Substitutions in a nanobody modelled against a Campylobacter protein

The target is a DUF4304 domain-containing protein from uncultured Campylobacter sp.

Target sequence: MKAKFDELIAQVKPLFKDNGFTKNGLNFYKNTPKFIYVVNLQKSSGNTAFETRFYVNCGIYGAFIDTATGKETVSKPKEYECHFRDRISSIIDSKAAYYEINENTDTAVPCKNLSSDLKAAFRFFDEIKTER

Starting nanobody, numbered sequentially along the chain: DVQLQASGGGSVQAGGSLRLSCVASQNISTDWAPGWYRQVPGSQRERVALIFLEFIHYAGSVEGRFTISRDNAKNSIYLQMNNLKPEDSAVYYCRAQNGDGYWGQGTQVTVSS

In silico complex, binder last:
């Protein structure tokens, strides 16, 4: 089961890299002058040997916001440290609550679905950054 | 702890308008990210509109029809919904977040064809 998940991650990693993200564990970071964008892959705590379920969490972090409020800034924020955060499904109008793989899964199928969802999320991030 | 009270839902014919309101129990400063979300039974809650700092973002399905706004003097967040369609029928929730997020109770919007 871990091998299938790792295979899926390896298949989507180039999409992250091509969009300016760097990987640290299950966290992917894109640094811009104003914001750090975070994508986190969160494994379900209830996973079995047969099935891996995981969620995709998105965050937007602005160090200038923490500075303005007297808080210490972070360079690799967790998604829950972000000033805006939500599940990817809420950001992209998707009906899928989670992603699921098992030992019989052809990882190309969930990779295609996840990649489509990630591209939509990256467009959302780009829309936020286009302000002054 | 912030409590959010949403109101203004109801039933309306397609093409109609509704204005949702959400009142916070304490000041929501500009570094909070207020938003409106909606949920149809059996589906996930989806983002409809968001204010983040000076930026406003809408779901594509509502852009041009819905307007989010805030009145910090009244600790209030609004959603003006125009040209409503049956697919806009859902329970609508307000949210405000700055790290941790707080949810309002839902208000039902029903759009008849």
């Amino acid at each position: 089961m871990k091998a299938k998940f790792d295979e899926l991650i390896a298949q989507v990693k180039p999409l992250f890299k091509d969009n300016g993200f760097t990987k640290n564990g299950l966290n992917f970071y894109k640094n811009t002058p104003k914001f750090i964008y975070v994508v986190n892959l969160q494994k379900s705590s209830g996973n079995t040997a047969f099935e891996t379920r995981f969620y995709v969490n998105c965050g937007i972090y602005g160090a200038f916001i923490d500075t303005a409020t007297g808080k210490e800034t972070v360079s690799k924020p967790k998604e829950y440290e972000c000033h805006f955060r939500d599940r990817i499904s809420s950001i992209i109008d998707s009906k899928a609550a989670y992603y699921e793989i098992n030992e019989n899964t052809d990882t190309a199928v969930p990779c295609k679905n996840l990649s489509s969802d990630l591209k939509a999320a990256f467009r959302f991030f780009d829309e936020i950054k286009t302000e002054r | 702890d912030v409590q959010l009270q949403a109101s203004g839902g109801g039933s309306v014919q397609a093409g109609g308008s509704l204005r949702l309101s959400c009142v916070a129990s304490q000041n929501i400063s500009t570094d909070w990210a207020p938003g409106w979300y909606r949920q149809v039974p059996g589906s996930q809650r989806e983002r409809v509109a968001l204010i983040f700092l000076e930026f406003i973002h809408y779901a594509g399905s509502v852009e041009g029809r819905f307007t989010i706004s805030r009145d910090n003097a009244k600790n209030s967040i609004y959603l003006q919904m125009n040209n409503l369609k049956p697919e806009d029928s859902a329970v609508y929730y307000c949210r405000a977040q700055n790290g941790d997020g707080y949810w309002g109770q839902g208000t039902q919007v029903t759009v008849s064809s």

All structures and binding outcomes here are computed predictions, and none has been measured.

Problem 1. The starting nanobody is the first parent. Its F55 (CDR2) rests on target E131, A59 (CDR2) grazes target D93, and R95 (CDR3) forms a salt bridge with target D86. Does F55E+A59R+R95Y outperform the parent?

Solution. No, it is predicted to underperform, with no reliable pose. Losing the salt bridge and placing an acid near target E131 are both plausible costs.

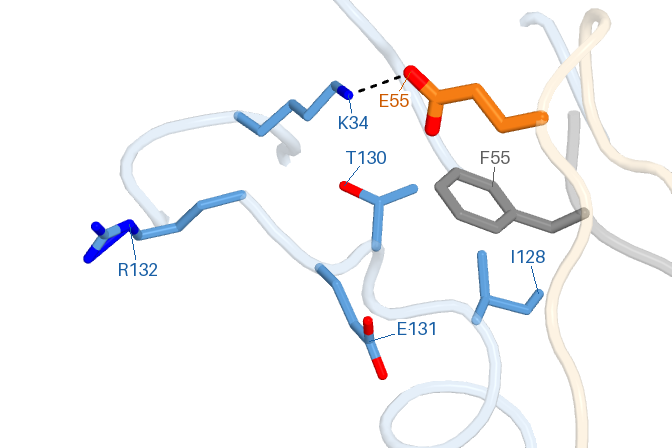
F55E near target K34, I128 and E131, with the old side chain gray, the new one orange and target residues blue. Throughout, dashed lines are the polar contacts of just the one model drawn; some don't hold up in repeat predictions, and the text doesn't count them.

Problem 2. L50V+F55L+G99S shrinks L50 (CDR2), which lies against target F84, and F55. It also replaces G99 (CDR3), whose backbone hydrogen-bonds to target R85. How would you describe the impact on binding?

Solution. Negative, the prediction suggests. No dependable pose emerges, so the cause stays open.

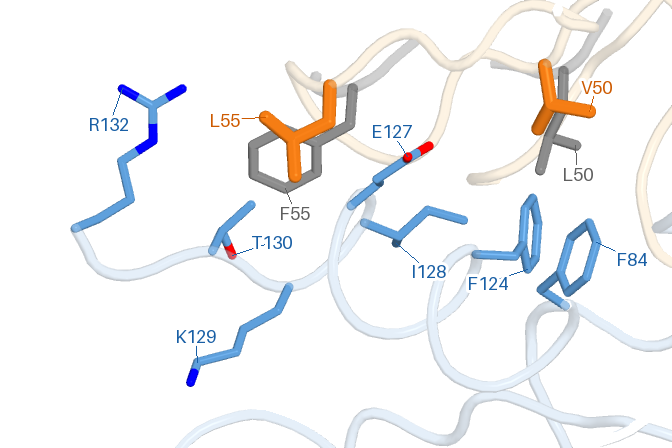
F55L and L50V near target F84, I128 and K129.

Problem 3. Besides F55, L53Q+F55Y+N98R changes L53 (CDR2), nestled against target F35, F64 and I65, and N98 (CDR3), which brushes target K71 and H83. Is this bad news for binding?

Solution. Neither good nor bad, as modelled, so the parent stays. Y55 hydrogen-bonds to target K34 and leans on K34, F35, I128 and K129. Meanwhile Q53 loses target F35, and R98 brings positive charge near target K71. Gains and losses may cancel.

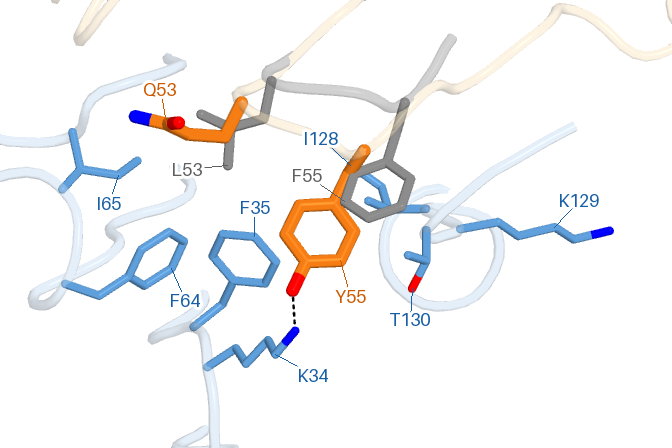
F55Y and L53Q near target K34, F35, F64 and I65.

Problem 4. H57 (CDR2) touches target F124, E127 and I128 and hydrogen-bonds to E127. Would H57K bind better or worse?

Solution. About the same, by prediction, and it is not kept. K57 retains target F124 and forms a salt bridge with E127. It loses I128, however, and binder R47, F52 and L53 each shed a contact, perhaps offsetting the charge pair.

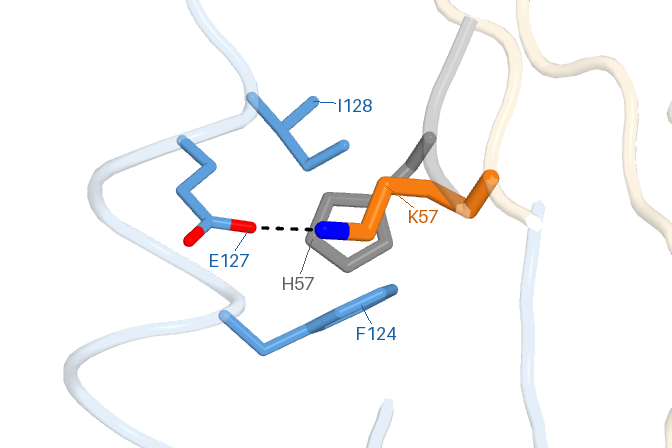
H57K beside target F124, E127 and I128.

Problem 5. L50D+R95Y+N98D replaces the residues facing target F84, D86 and K71. Any binding benefit?

Solution. None. It is a large predicted liability, without a credible pose. Pressing an acid against a phenyl ring is probably costly, as is removing the salt bridge.

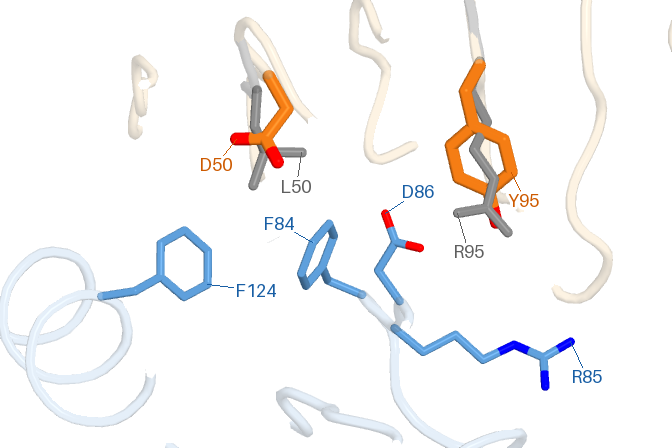
R95Y and L50D near target F84 and D86, with the variant laid onto the parent's pose.

Problem 6. H57Y+R95T+N98L alters the binder's partners for target E127, D86 and K71. Is it fair to say it outperforms the parent?

Solution. No, predicted binding falls and the pose is uncertain. Threonine cannot reproduce arginine's charge pair with target D86, though the other substitutions may contribute.

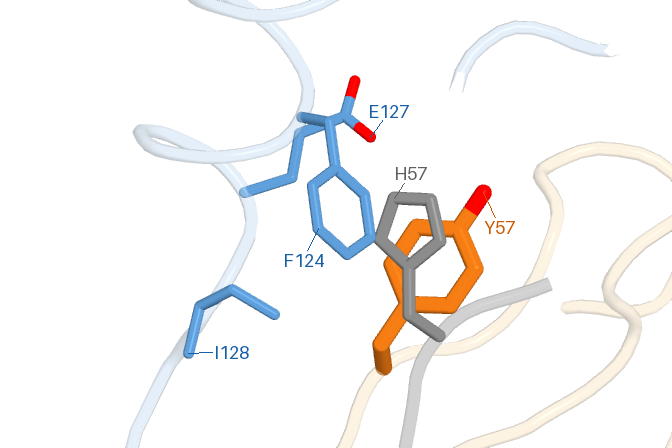
H57Y beside target F124, E127 and I128.

Problem 7. L50I+F52Y+F55Y reshapes the residues on target F84 and E131, along with F52 (CDR2), which sits among target F35, I60, I65, H83 and I128. What is the impact?

Solution. Negative in the model, which finds no convincing placement. Y55 appeared in round 3 without net harm, so suspicion falls on the branched I50 or on the Y52 hydroxyl in a greasy pocket.

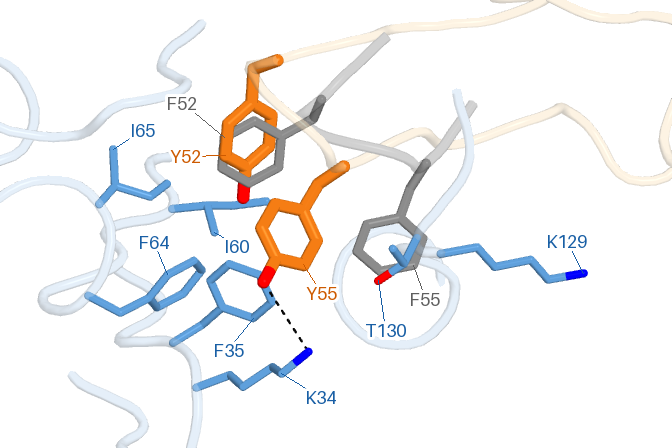
F52Y and F55Y near target F35, I60, I65 and K129.

Problem 8. F55L+A59G+Q97L changes the residues near target E131 and D93, plus Q97 (CDR3), which covers target F84 and hydrogen-bonds to the R85 backbone. Is this bad news?

Solution. Yes, binding is expected to worsen, and the pose is unresolved. Leucine lacks glutamine's hydrogen-bonding amide, which could be one cost.

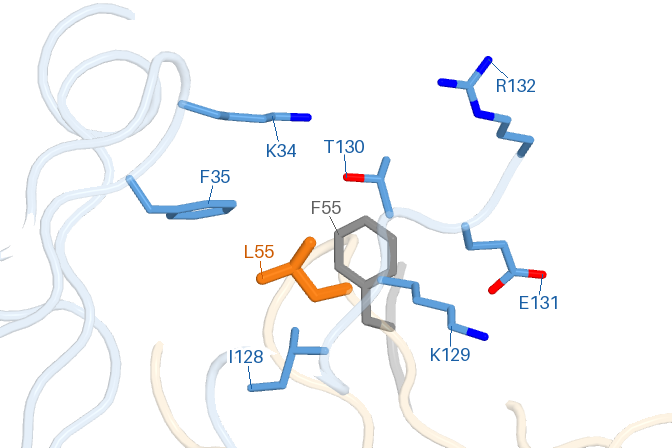
F55L near target F35, I128, K129 and E131.

Problem 9. L50Y+F55E+N98S replaces the residues facing target F84, E131 and K71. Would it bind better or worse?

Solution. Worse, by prediction, again with no trustworthy pose. Tyrosine may crowd target F84, but there are no contacts to confirm this.

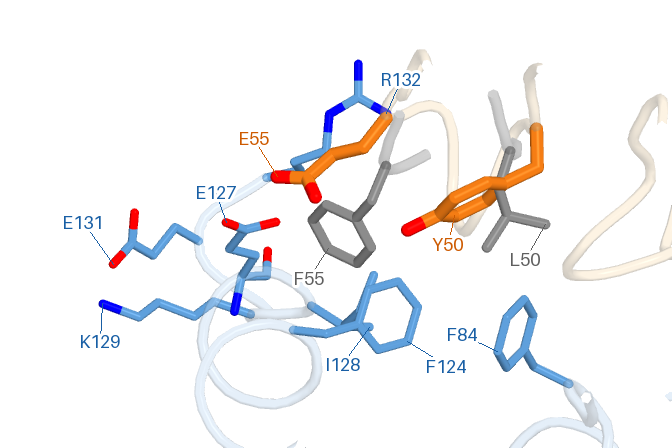
F55E and L50Y near target F84, K129 and E131.

Problem 10. A33 (CDR1) just reaches target H83 and F84, L50 meets target F84, and F55 meets target E131. Any benefit from A33V+L50T+F55D?

Solution. Yes, a large predicted benefit, and this becomes the parent. V33 and T50 both lie against target F84. D55 contacts target I128 and K129 and hydrogen-bonds to the K129 and T130 backbones and the T130 side chain. Binder R47 and G60 gain hydrogen bonds to target S90 and D93. The compact threonine may let the nanobody seat better, although the substitutions are not tested separately.

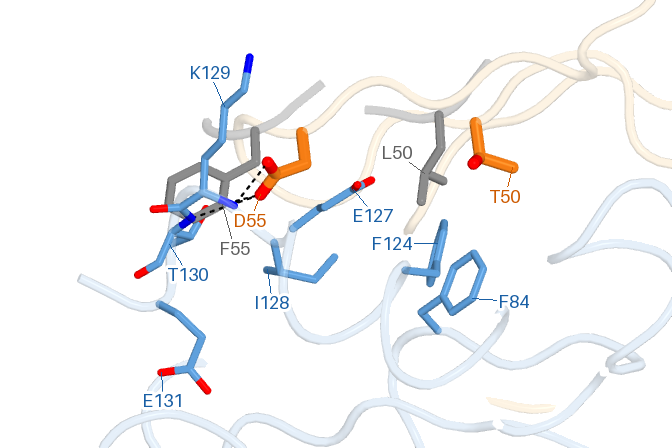
F55D and L50T near target F84, K129 and T130.

Problem 11. D55 holds target K129 and T130, H57 now touches only target F124, and G101 (CDR3) has no steady contact. Does D55F+H57K+G101D outperform the parent?

Solution. Yes, it is predicted to, and it is carried forward. F55 trades hydrogen bonds for packing against target F35, I128 and K129. K57 spans target F124 and I128 and pairs with E127. D101 only grazes target R85, while binder D100 loses its salt bridge there. Since H57K was neutral on the earlier parent, the gain may depend on the combination. Evidently D55 is dispensable.

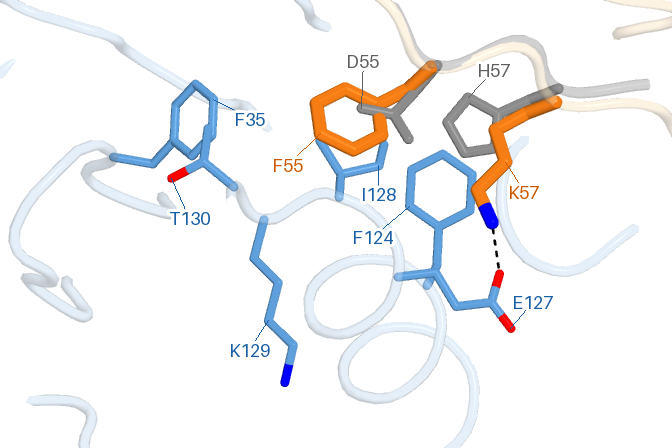
D55F and H57K near target F35, F124, E127 and I128.

Problem 12. W32 (CDR1) has no lasting target contact, T50 rests on target F84, and N98 skims target K71. How does W32P+T50L+N98D affect binding?

Solution. The predicted effect is strongly negative. L50 still meets target F84, while P32 and D98 make no steady contact, so the contacts explain little. Proline might distort CDR1.

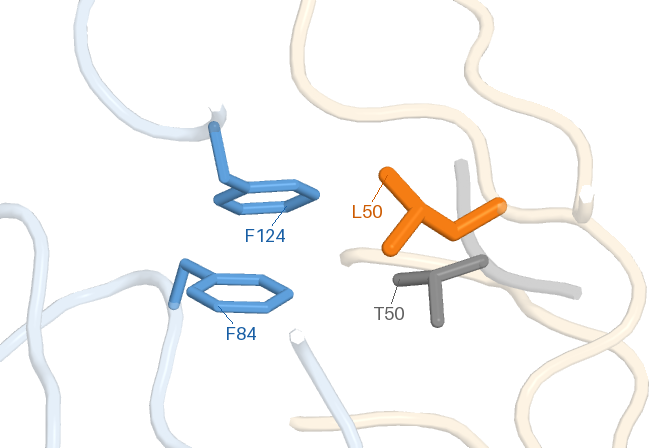
T50L beside target F84 and F124.

Problem 13. V33 now only brushes target H83 and F84. Is V33A bad news?

Solution. No, it is good news in the prediction and gives the next parent. A33 touches the same residues lightly, but binder Q97 gains target F84, G99 forms a backbone hydrogen bond with target C82, and framework E46 pairs with target K95. The smaller side chain probably lets CDR3 settle closer.

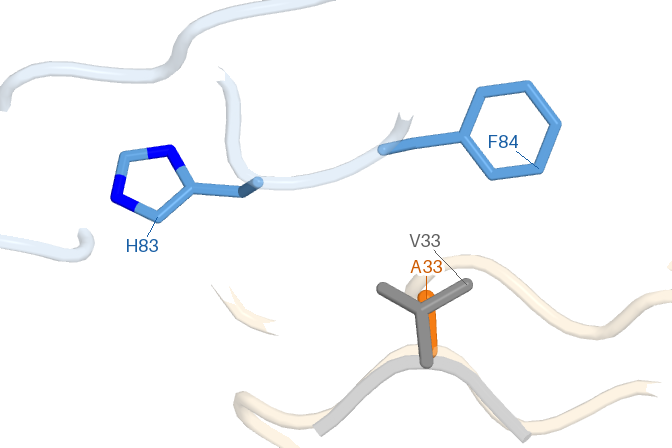
V33A beside target H83 and F84.

Problem 14. T30 and W32 in CDR1 lack steady contacts, while N98 lightly touches target K71, C82 and H83. Would T30S+W32P+N98D bind better or worse?

Solution. Much worse, as computed. P32 reaches target H83, but binder Q97 loses target F84, F55 loses target K129, and framework Q44 loses its hydrogen bond to target S89. These scattered losses suggest disturbed seating.

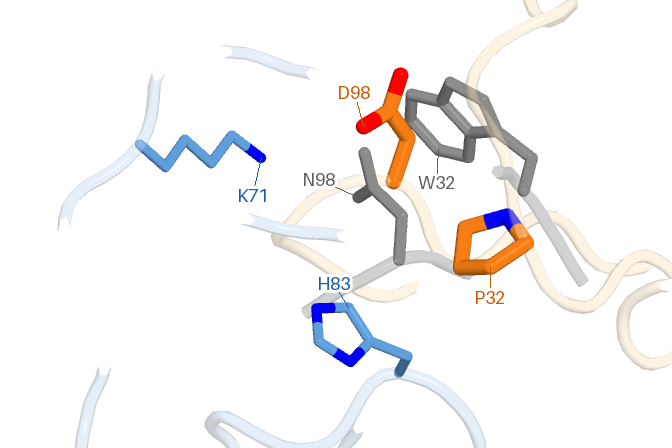
N98D and W32P near target K71 and H83.

Problem 15. T30S+E54D+N98D changes the contact-free T30, N98 beside target K71, and E54 (CDR2), which grazes target T130. Any benefit?

Solution. None, and the predicted harm is large. D54 sits near the like-charged target E131, D98 makes no steady contact, and binder Q44 and E46 lose bonds to the target's S94–K95 loop. Every variant carrying N98D has fared far worse, which makes it a suspect, though it never appears alone.

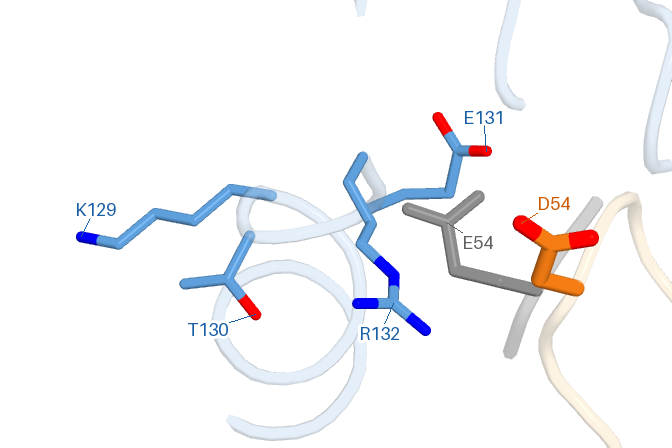
E54D near target K129, T130 and E131.

Problem 16. F52 fills its hydrophobic pocket, R95 bonds to target D86 and the R85 backbone, and N98 brushes target K71, C82 and H83. Does F52Y+R95W+N98L outperform the parent?

Solution. No, it is predicted to fall far short, and the pose shifts. L98 rests on target H83, but Y52 leaves target F35, I60 and I65, and W95 has no steady contact. Losing both the pocket fit and the salt bridge likely unseats the nanobody.

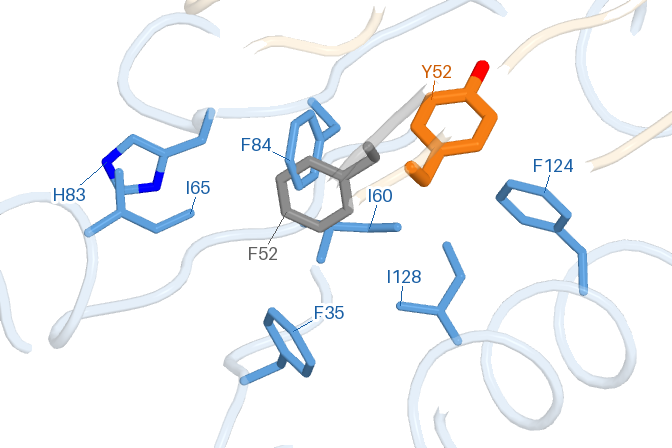
F52Y among target F35, I60, I65, F84 and I128.

The best design comes from round 13. It amounts to L50T+H57K+G101D, and its predicted binding is far better than the start's, with a confidently modelled interface.

Final sequence: DVQLQASGGGSVQAGGSLRLSCVASQNISTDWAPGWYRQVPGSQRERVATIFLEFIKYAGSVEGRFTISRDNAKNSIYLQMNNLKPEDSAVYYCRAQNGDDYWGQGTQVTVSS

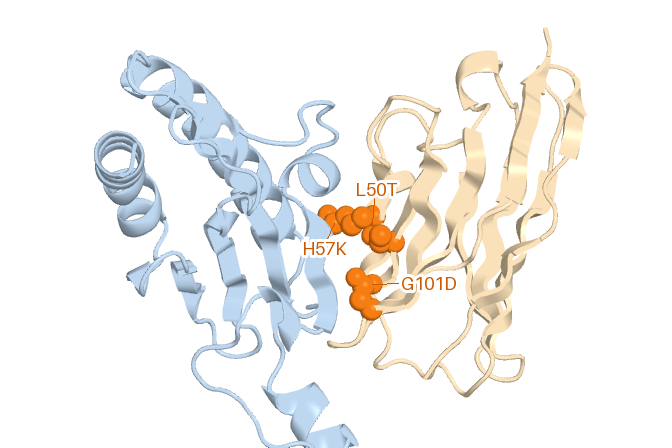
The final complex, with the target pale blue, the binder pale orange and side chains that differ from the start as orange spheres.

The predictions favor a hydrophobic CDR2 core, with binder F52 among target F35, I60, I65, F84 and I128, flanked by L53 and F55. Position 55 also accommodates aspartate or tyrosine in some combinations. Around target F84, they favor a compact threonine at binder position 50 and alanine over valine at 33.

Complementary charges surround this core. Binder R95 pairs with target D86, K57 with target E127, and D101, in the final model, with target R85. Binder Q97 and G99 hydrogen-bond to the backbone at target R85 and C82, while framework Y37, Q44, E46 and R47 hold the target's stretch from D86 to A97.

The predictions argue against replacing binder R95 or introducing F52Y, W32P or N98D, though each warning rests on substitutions made in combination.